Target, a MarR family 2-MHQ and catechol resistance regulon transcriptional repressor from Microbacteriaceae: MLRFIHAVAQEGAAELREFGLTPAQYQLLVQVGRRPGVAQWQLVEAFGVTKGNVSQLVKRLEQAGLVERARVKASDELSLTDSGRALLERVMPAHDEFMDRQFAALDRGELDTLMRLIMRLARP

Starting design, a 74-residue minibinder: DLERLMKRFISLLIYFREAAKTNPDPEVVRQVRQELQEIFALFPRVEGNPSEEDLKRIEELLDTLQGRYVRVVL

Folding the sequences together gives this model.
Amino acid sequence: MLRFIHAVAQEGAAELREFGLTPAQYQLLVQVGRRPGVAQWQLVEAFGVTKGNVSQLVKRLEQAGLVERARVKASDELSLTDSGRALLERVMPAHDEFMDRQFAALDRGELDTLMRLIMRLARP
Amino acid sequence: DLERLMKRFISLLIYFREAAKTNPDPEVVRQVRQELQEIFALFPRVEGNPSEEDLKRIEELLDTLQGRYVRVVL
Repeated sequence: MLRFIHAVAQEGAAELREFGLTPAQYQLLVQVGRRPGVAQWQLVEAFGVTKGNVSQLVKRLEQAGLVERARVKASDELSLTDSGRALLERVMPAHDEFMDRQFAALDRGELDTLMRLIMRLARP
Repeated sequence: DLERLMKRFISLLIYFREAAKTNPDPEVVRQVRQELQEIFALFPRVEGNPSEEDLKRIEELLDTLQGRYVRVVL
């Protein structure tokens, strides 16, 4: 069980890396895509991380041409570029397919059992 | 649908479990576990068709939880 959990997490991150993304960058793209025009300070609140960490993630995605910012009063509002939207439209389905393959042999009852087991194992 | 959301929740559980091994803030871990338990409680147990409202609620909570993943790894 623990080796399986670790392997899935490791392979999932490796898949995202093939698209040029870390897991944190991927999650930031997803959040910006869901909330076009989201202010950077709102991401700081939502993620509960330091302003510097969000700023560096945004800077990297902007430098990669995936996110753009617009100055609105005292804050920057974020949105996906055309390239960022196109990348996310490829990555999200691919990542969903990857996860689906990991559990493809399990029916609904078995998925429920797996959820219960992982929830219990997440304590230690 | 439901199976897709279950698989999505399982994948988030996997990522949070791996990230929690290195997260030094027990309050963050405790808050995330509470959110996981709330979402887990919304899934049907053995059988049943959740309402479209329930599926939408589960998806919204999963979206929020996915954002919290960045918090746990940083």

The site is mostly helical. Binder helix 1 lies against a largely hydrophobic surface that includes target I5, A9, F103, L111, M115 and I118. Helix 2 covers target M115 to R123, and helix 3 reaches target Q27, R34 and F47.

All structures and binding changes here come from a model's assessment of each variant's interface, so they are computed rather than measured. Each step mutates the reference, meaning the best design so far.

Step 1. Binder I14, in helix 1, nestles among target I5, V8, A9, F103 and I118, while D63, in helix 3, forms a salt bridge with target R34. What do I14M and D63G do together?

Prediction: The variant is predicted to bind far more weakly, and the reference stays. The model cannot place it reliably on the target. Methionine may fit the hydrophobic patch poorly, and glycine removes a charge and may loosen the helix, but the two effects cannot be separated.

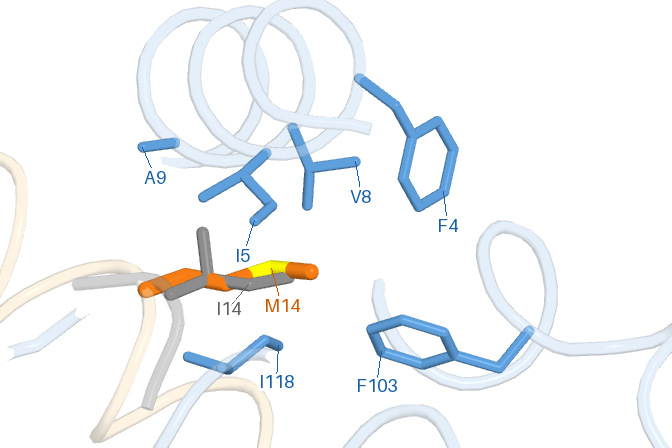
I14M near target I5, V8, A9, F103 and I118, with the old side chain gray, the new one orange and target residues blue. Dashes in these pictures mark polar contacts in a single prediction; the text goes by what most predictions agree on, which may be fewer bonds.

Step 2. Binder K7, in helix 1, pairs with target D100 and rests on F103 and L111. How does K7R fare?

Prediction: It comes out ahead and becomes the reference. Arginine keeps the same partners, so the contacts alone do not explain the gain. Its broad guanidinium group may meet the carboxylate with better geometry.

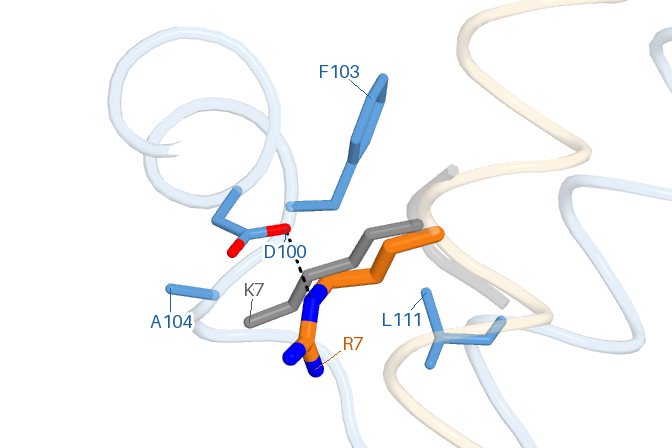
K7R beside target D100, F103 and L111.

Step 3. Binder R17, in helix 1, touches target I5 and A122 and hydrogen-bonds to the L121 backbone. Binder F40, in helix 2, covers target M115, R116 and M119. What follows from R17I with F40H?

Prediction: Computed binding is about the same, and neither mutation is kept. I17 retains the packing without the hydrogen bond, and H40 still touches both target methionines. Either both changes are tolerated or they offset each other.

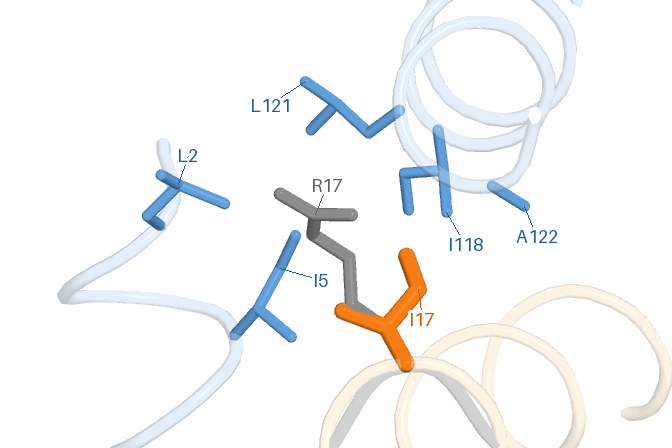
R17I with target I5, I118, L121 and A122.

Step 4. Binder E3, in helix 1, lies against target R108 and L111, and R17 still meets target I5, L121 and A122. What happens with E3Y and R17Y?

Prediction: This pair is computed to be strongly unfavorable and is dropped. No dependable binding arrangement emerges. A bulky ring may crowd either site, and position 3 loses its negative charge beside a target arginine.

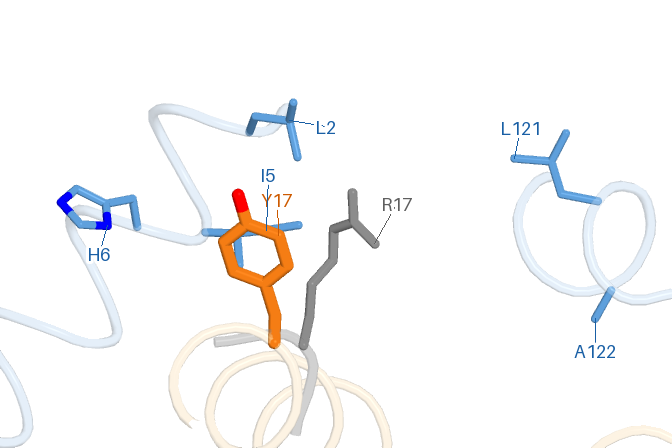
R17Y near target I5, L121 and A122.

Step 5. Binder R17 sits by target I5 and A122, Q37 in helix 2 touches target M119, and D63 pairs with target R34. How do R17I, Q37E and D63E compare with the reference?

Prediction: The design is predicted to bind more tightly, and all three carry forward. I17 adds packing on target I118, E37 gains a salt bridge to target R123, and E63 keeps the one to R34. Since R17I also appeared in the neutral step 3, the acidic changes may matter, though none is isolated.

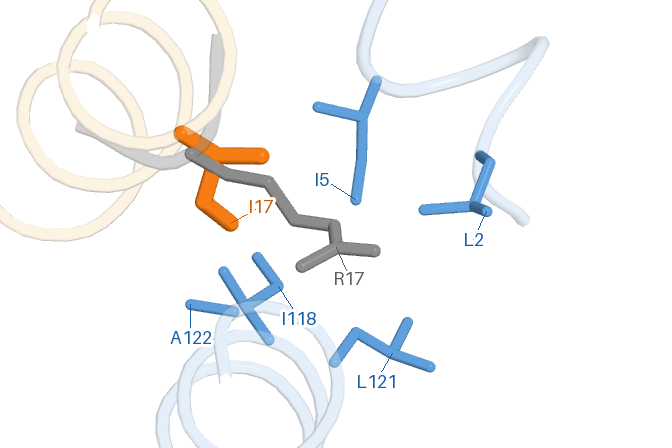
R17I among target I5, I118 and A122.

Step 6. Binder E3 now forms a salt bridge with target R108, F40 rests on target M115 and M119, and the backbone of binder G48, in a loop, hydrogen-bonds to R108. What is the effect of E3L, F40V and G48F?

Prediction: The variant falls far behind in the prediction, leaving the reference in place. Both polar links to target R108 vanish, V40 no longer reaches target M115, and F48 finds no lasting partner. Any of these losses could contribute.

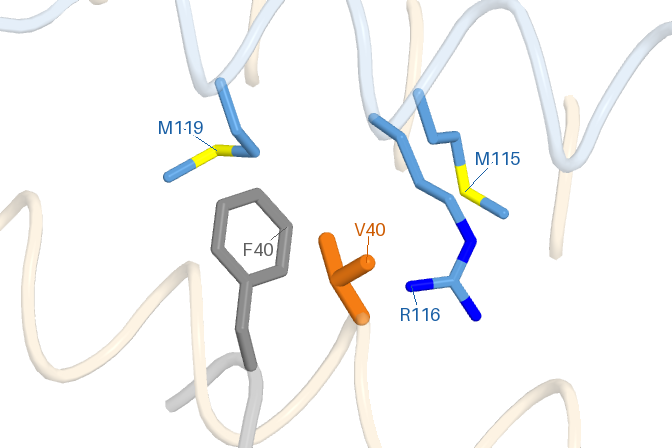
F40V facing target M115, R116 and M119.

Step 7. Binder L13, in helix 1, touches target I118, and E47, in helix 2, grazes target R108. In helix 3, Q66 hydrogen-bonds to target Q27 and Q31, and G67 just brushes target A46 and F47. What comes of L13R, E47K, Q66E and G67A?

Prediction: The set is computed to be favorable and becomes the reference. R13 lies along target I118 and M119 and hydrogen-bonds to the I118 backbone. K47 pairs with target D112, and A67 fits against target Q31, A46 and F47. These gains apparently outweigh the loss of the hydrogen bonds at binder position 66 and of the E37 salt bridge.

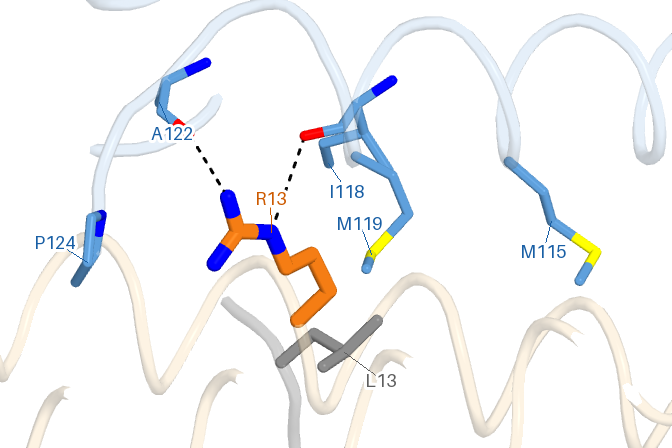
L13R alongside target I118, M119, A122 and P124.

Step 8. Binder E18, in helix 1, hydrogen-bonds to target H6 and touches A9, while F43, in helix 2, leans on target M115. Do E18D and F43Y change anything?

Prediction: The result is essentially level, so the reference stands. D18 hydrogen-bonds to target H6 and Q10, and Y43 still meets M115. Each mutation appears to preserve the useful chemistry, an acid in one case and a ring in the other.

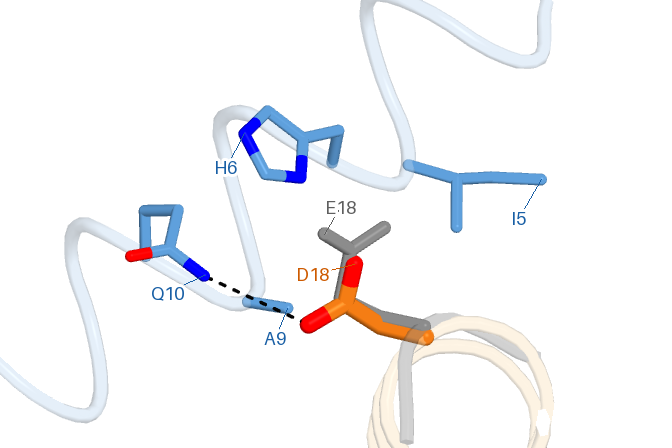
E18D near target H6, A9 and Q10.

Step 9. Binder V29, in helix 2, touches target P124, and F40 spans target M115, R116 and M119. Binder R71, in helix 3, lies on target G48 and V49 and hydrogen-bonds to the G48 backbone. How do V29L, F40T and R71I fare?

Prediction: Weaker binding is predicted, and the mutations are discarded. L29 keeps its contact, but T40 hardly reaches the target, and I71 shifts to target F47 without the hydrogen bond. Together with steps 3 and 6, this suggests that position 40 prefers a ring to a short branched side chain.

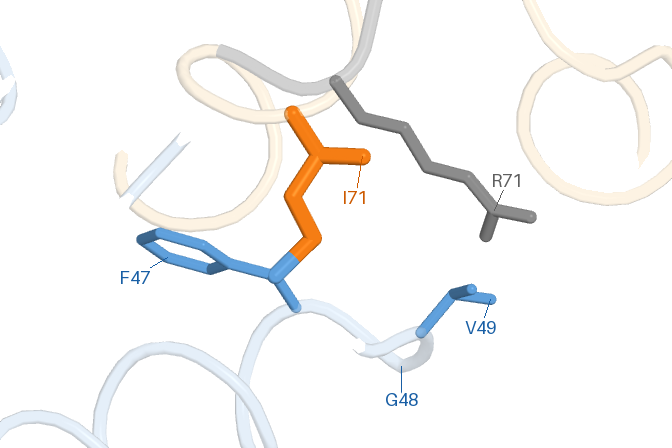
R71I beside target F47, G48 and V49.

Step 10. Binder R4, in helix 1, only skims target D100, and V73, in helix 3, is at the fringe of target A24. What do R4K and V73L bring?

Prediction: They come out ahead, and both join the reference. K4 forms a salt bridge with target D100, and the longer L73 settles on target P23 and A24. Two marginal contacts become firmer, which plausibly explains the gain.

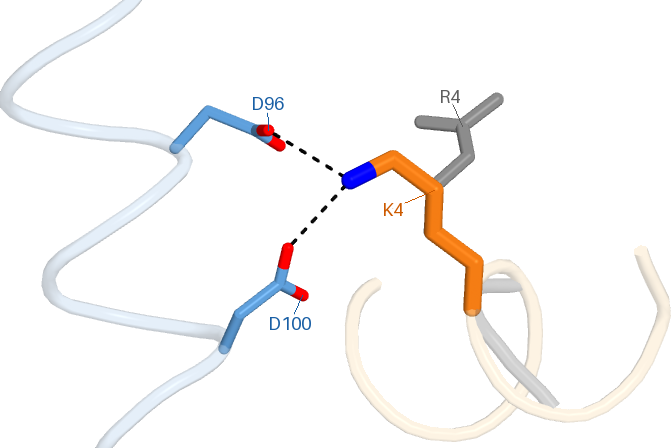
R4K near target D96 and D100.

Step 11. Binder E3 pairs with target R108. R13 lies on target I118 and M119 and now hydrogen-bonds to the backbone of I118, A122 and P124. Binder R68, in helix 3, brushes target E45, A46 and F47. What about E3R, R13Y and R68Y?

Prediction: Binding is predicted to be much weaker, so none is retained. R3 replaces an attraction with a like charge beside target R108. Y13 keeps the packing but loses the backbone bonds, and Y68 remains peripheral. The first two changes are the likelier causes.

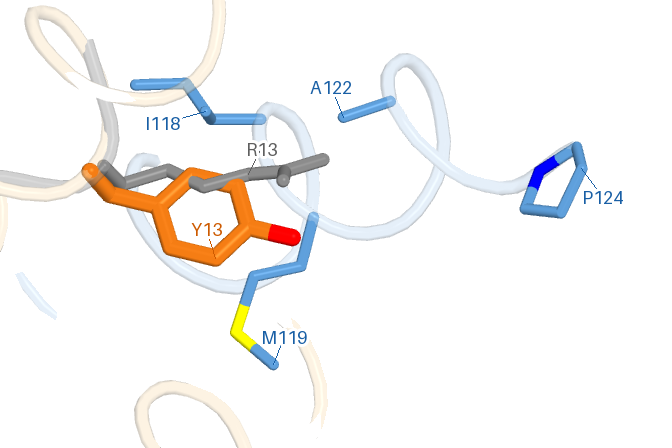
R13Y with target I118, M119, A122 and P124.

Step 12. Binder R8, in helix 1, sits near the like-charged target R34, while R13 bonds to the backbone at the target's C-terminal end. What results from R8Q and R13N?

Prediction: The pair is computed to be very unfavorable, and the reference holds. Q8 makes no consistent contact, and N13 touches only target I118. Binder F16, A20 and R33 also lose contacts with target P124. Asparagine is probably too short to hold this end, and any relief of repulsion fails to compensate.

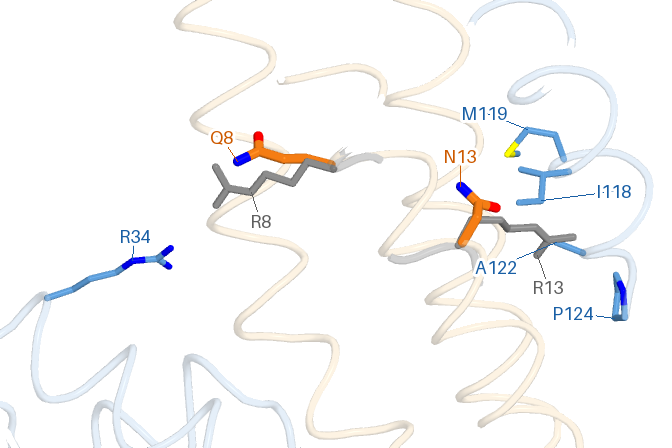
R13N and R8Q with target R34, I118, M119, A122 and P124.

Step 13. Binder R71 rests on target F47, G48 and V49. How does R71K compare?

Prediction: It roughly ties with the reference and is not adopted. K71 touches only target G48, while binder A67 picks up target A46. Arginine's wider packing here seems dispensable.

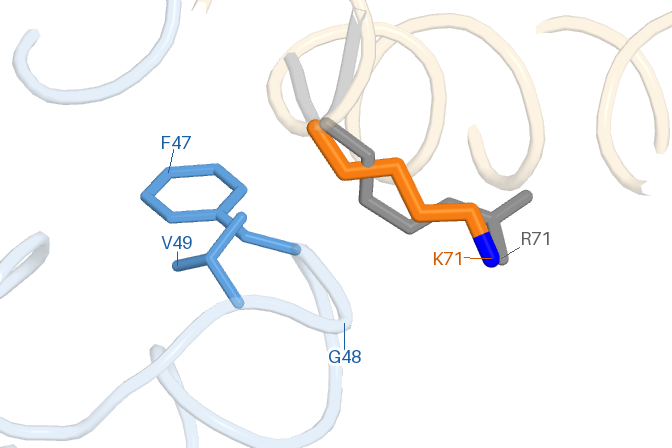
R71K next to target F47, G48 and V49.

Step 14. Binder R13 bonds to the target backbone, F16 in helix 1 covers target P124, and L73 lies on target P23 and A24. What do R13S, F16L and L73R do?

Prediction: The design lands far behind in the prediction and is set aside. S13 scarcely reaches target I118, L16 leaves P124, and R73 only grazes A24. All three positions lose contact, so they may share the blame.

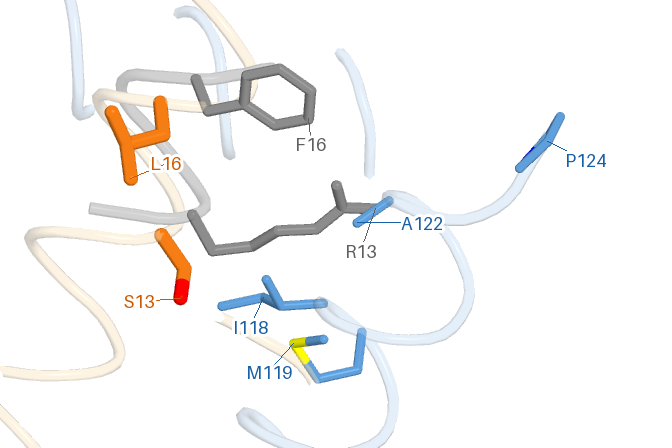
R13S and F16L near target I118, M119, A122 and P124.

Step 15. Binder L73 packs against target P23 and A24. What happens with L73A alone?

Prediction: It is predicted to bind more weakly, so leucine stays. Alanine makes no persistent target contact. This single mutation supports a role for hydrophobic reach at position 73, consistent with step 10.

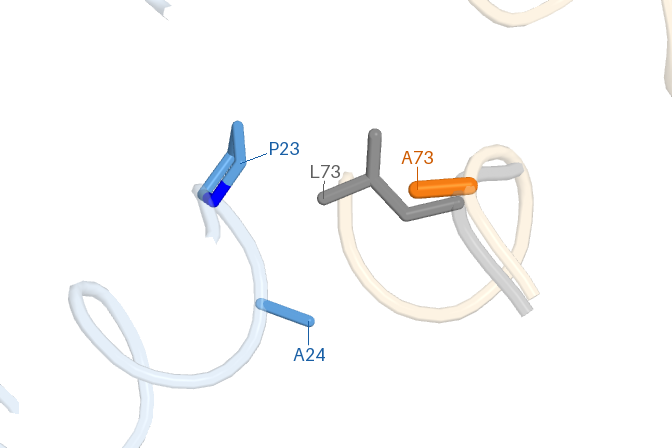
L73A opposite target P23 and A24.

Step 16. Binder L2, in helix 1, touches target R108, P44 in helix 2 grazes target R116, and K56 in helix 3 has no regular target partner. How do L2F, P44Q and K56R fare?

Prediction: The combination is computed to be favorable and becomes the reference. F2 stays on target R108, Q44 hydrogen-bonds to target D112 and packs against R116, and R56 remains out of contact. P44Q offers the clearest explanation, and removing proline may also steady the helix, but it is not tested alone.

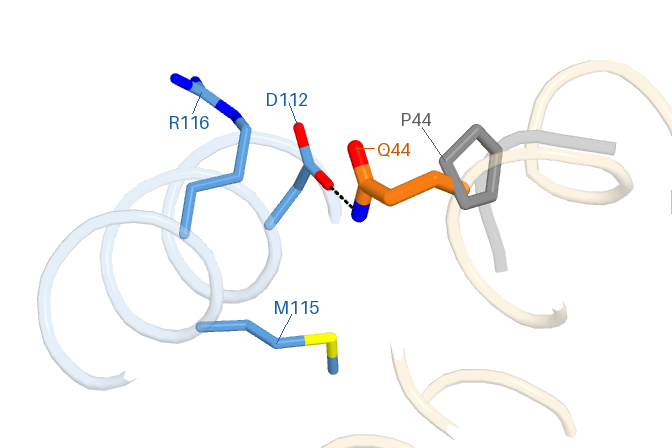
P44Q among target D112, M115 and R116.

The design from step 16 is the best overall, predicted to bind far more tightly than the start, with a confidently modelled interface: DFEKLMRRFISLRIYFIEAAKTNPDPEVVRQVRQELEEIFALFQRVKGNPSEEDLRRIEELLETLEARYVRVLL

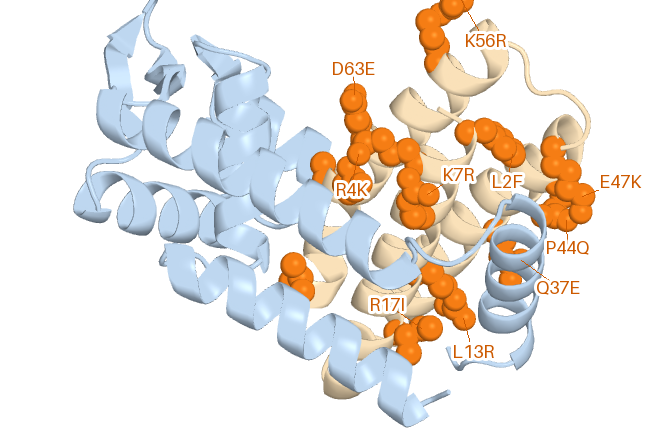
The final complex, with the target pale blue, the binder pale orange and side chains that differ from the start as orange spheres.

What does this target want from a binder? The predictions favor a hydrophobic core, with binder M6, F9, I10, I14 and I17 covering the surface from target I5 and A9 across F103 to M115, I118 and M119. Rings at binder 40 and 43 suit the target methionines. In helix 3, alanine at 67 fits against target F47, and leucine at 73 reaches target P23 and A24.

Around that core, they favor matched charges: binder R7 and K4 toward target D100, K47 toward D112, E3 toward R108 and E63 toward R34. Glutamine at 44 adds a hydrogen bond to target D112. Arginine at 13 combines packing with bonds to the target's C-terminal backbone, beside the contact of binder F16 with target P124.

The predictions argue against trimming position 73 to alanine. They also disfavor replacing E3, exchanging R13 for tyrosine or a short polar residue, putting valine or threonine at 40, and the pairing of I14M with D63G, although each of these comes from mutations made together.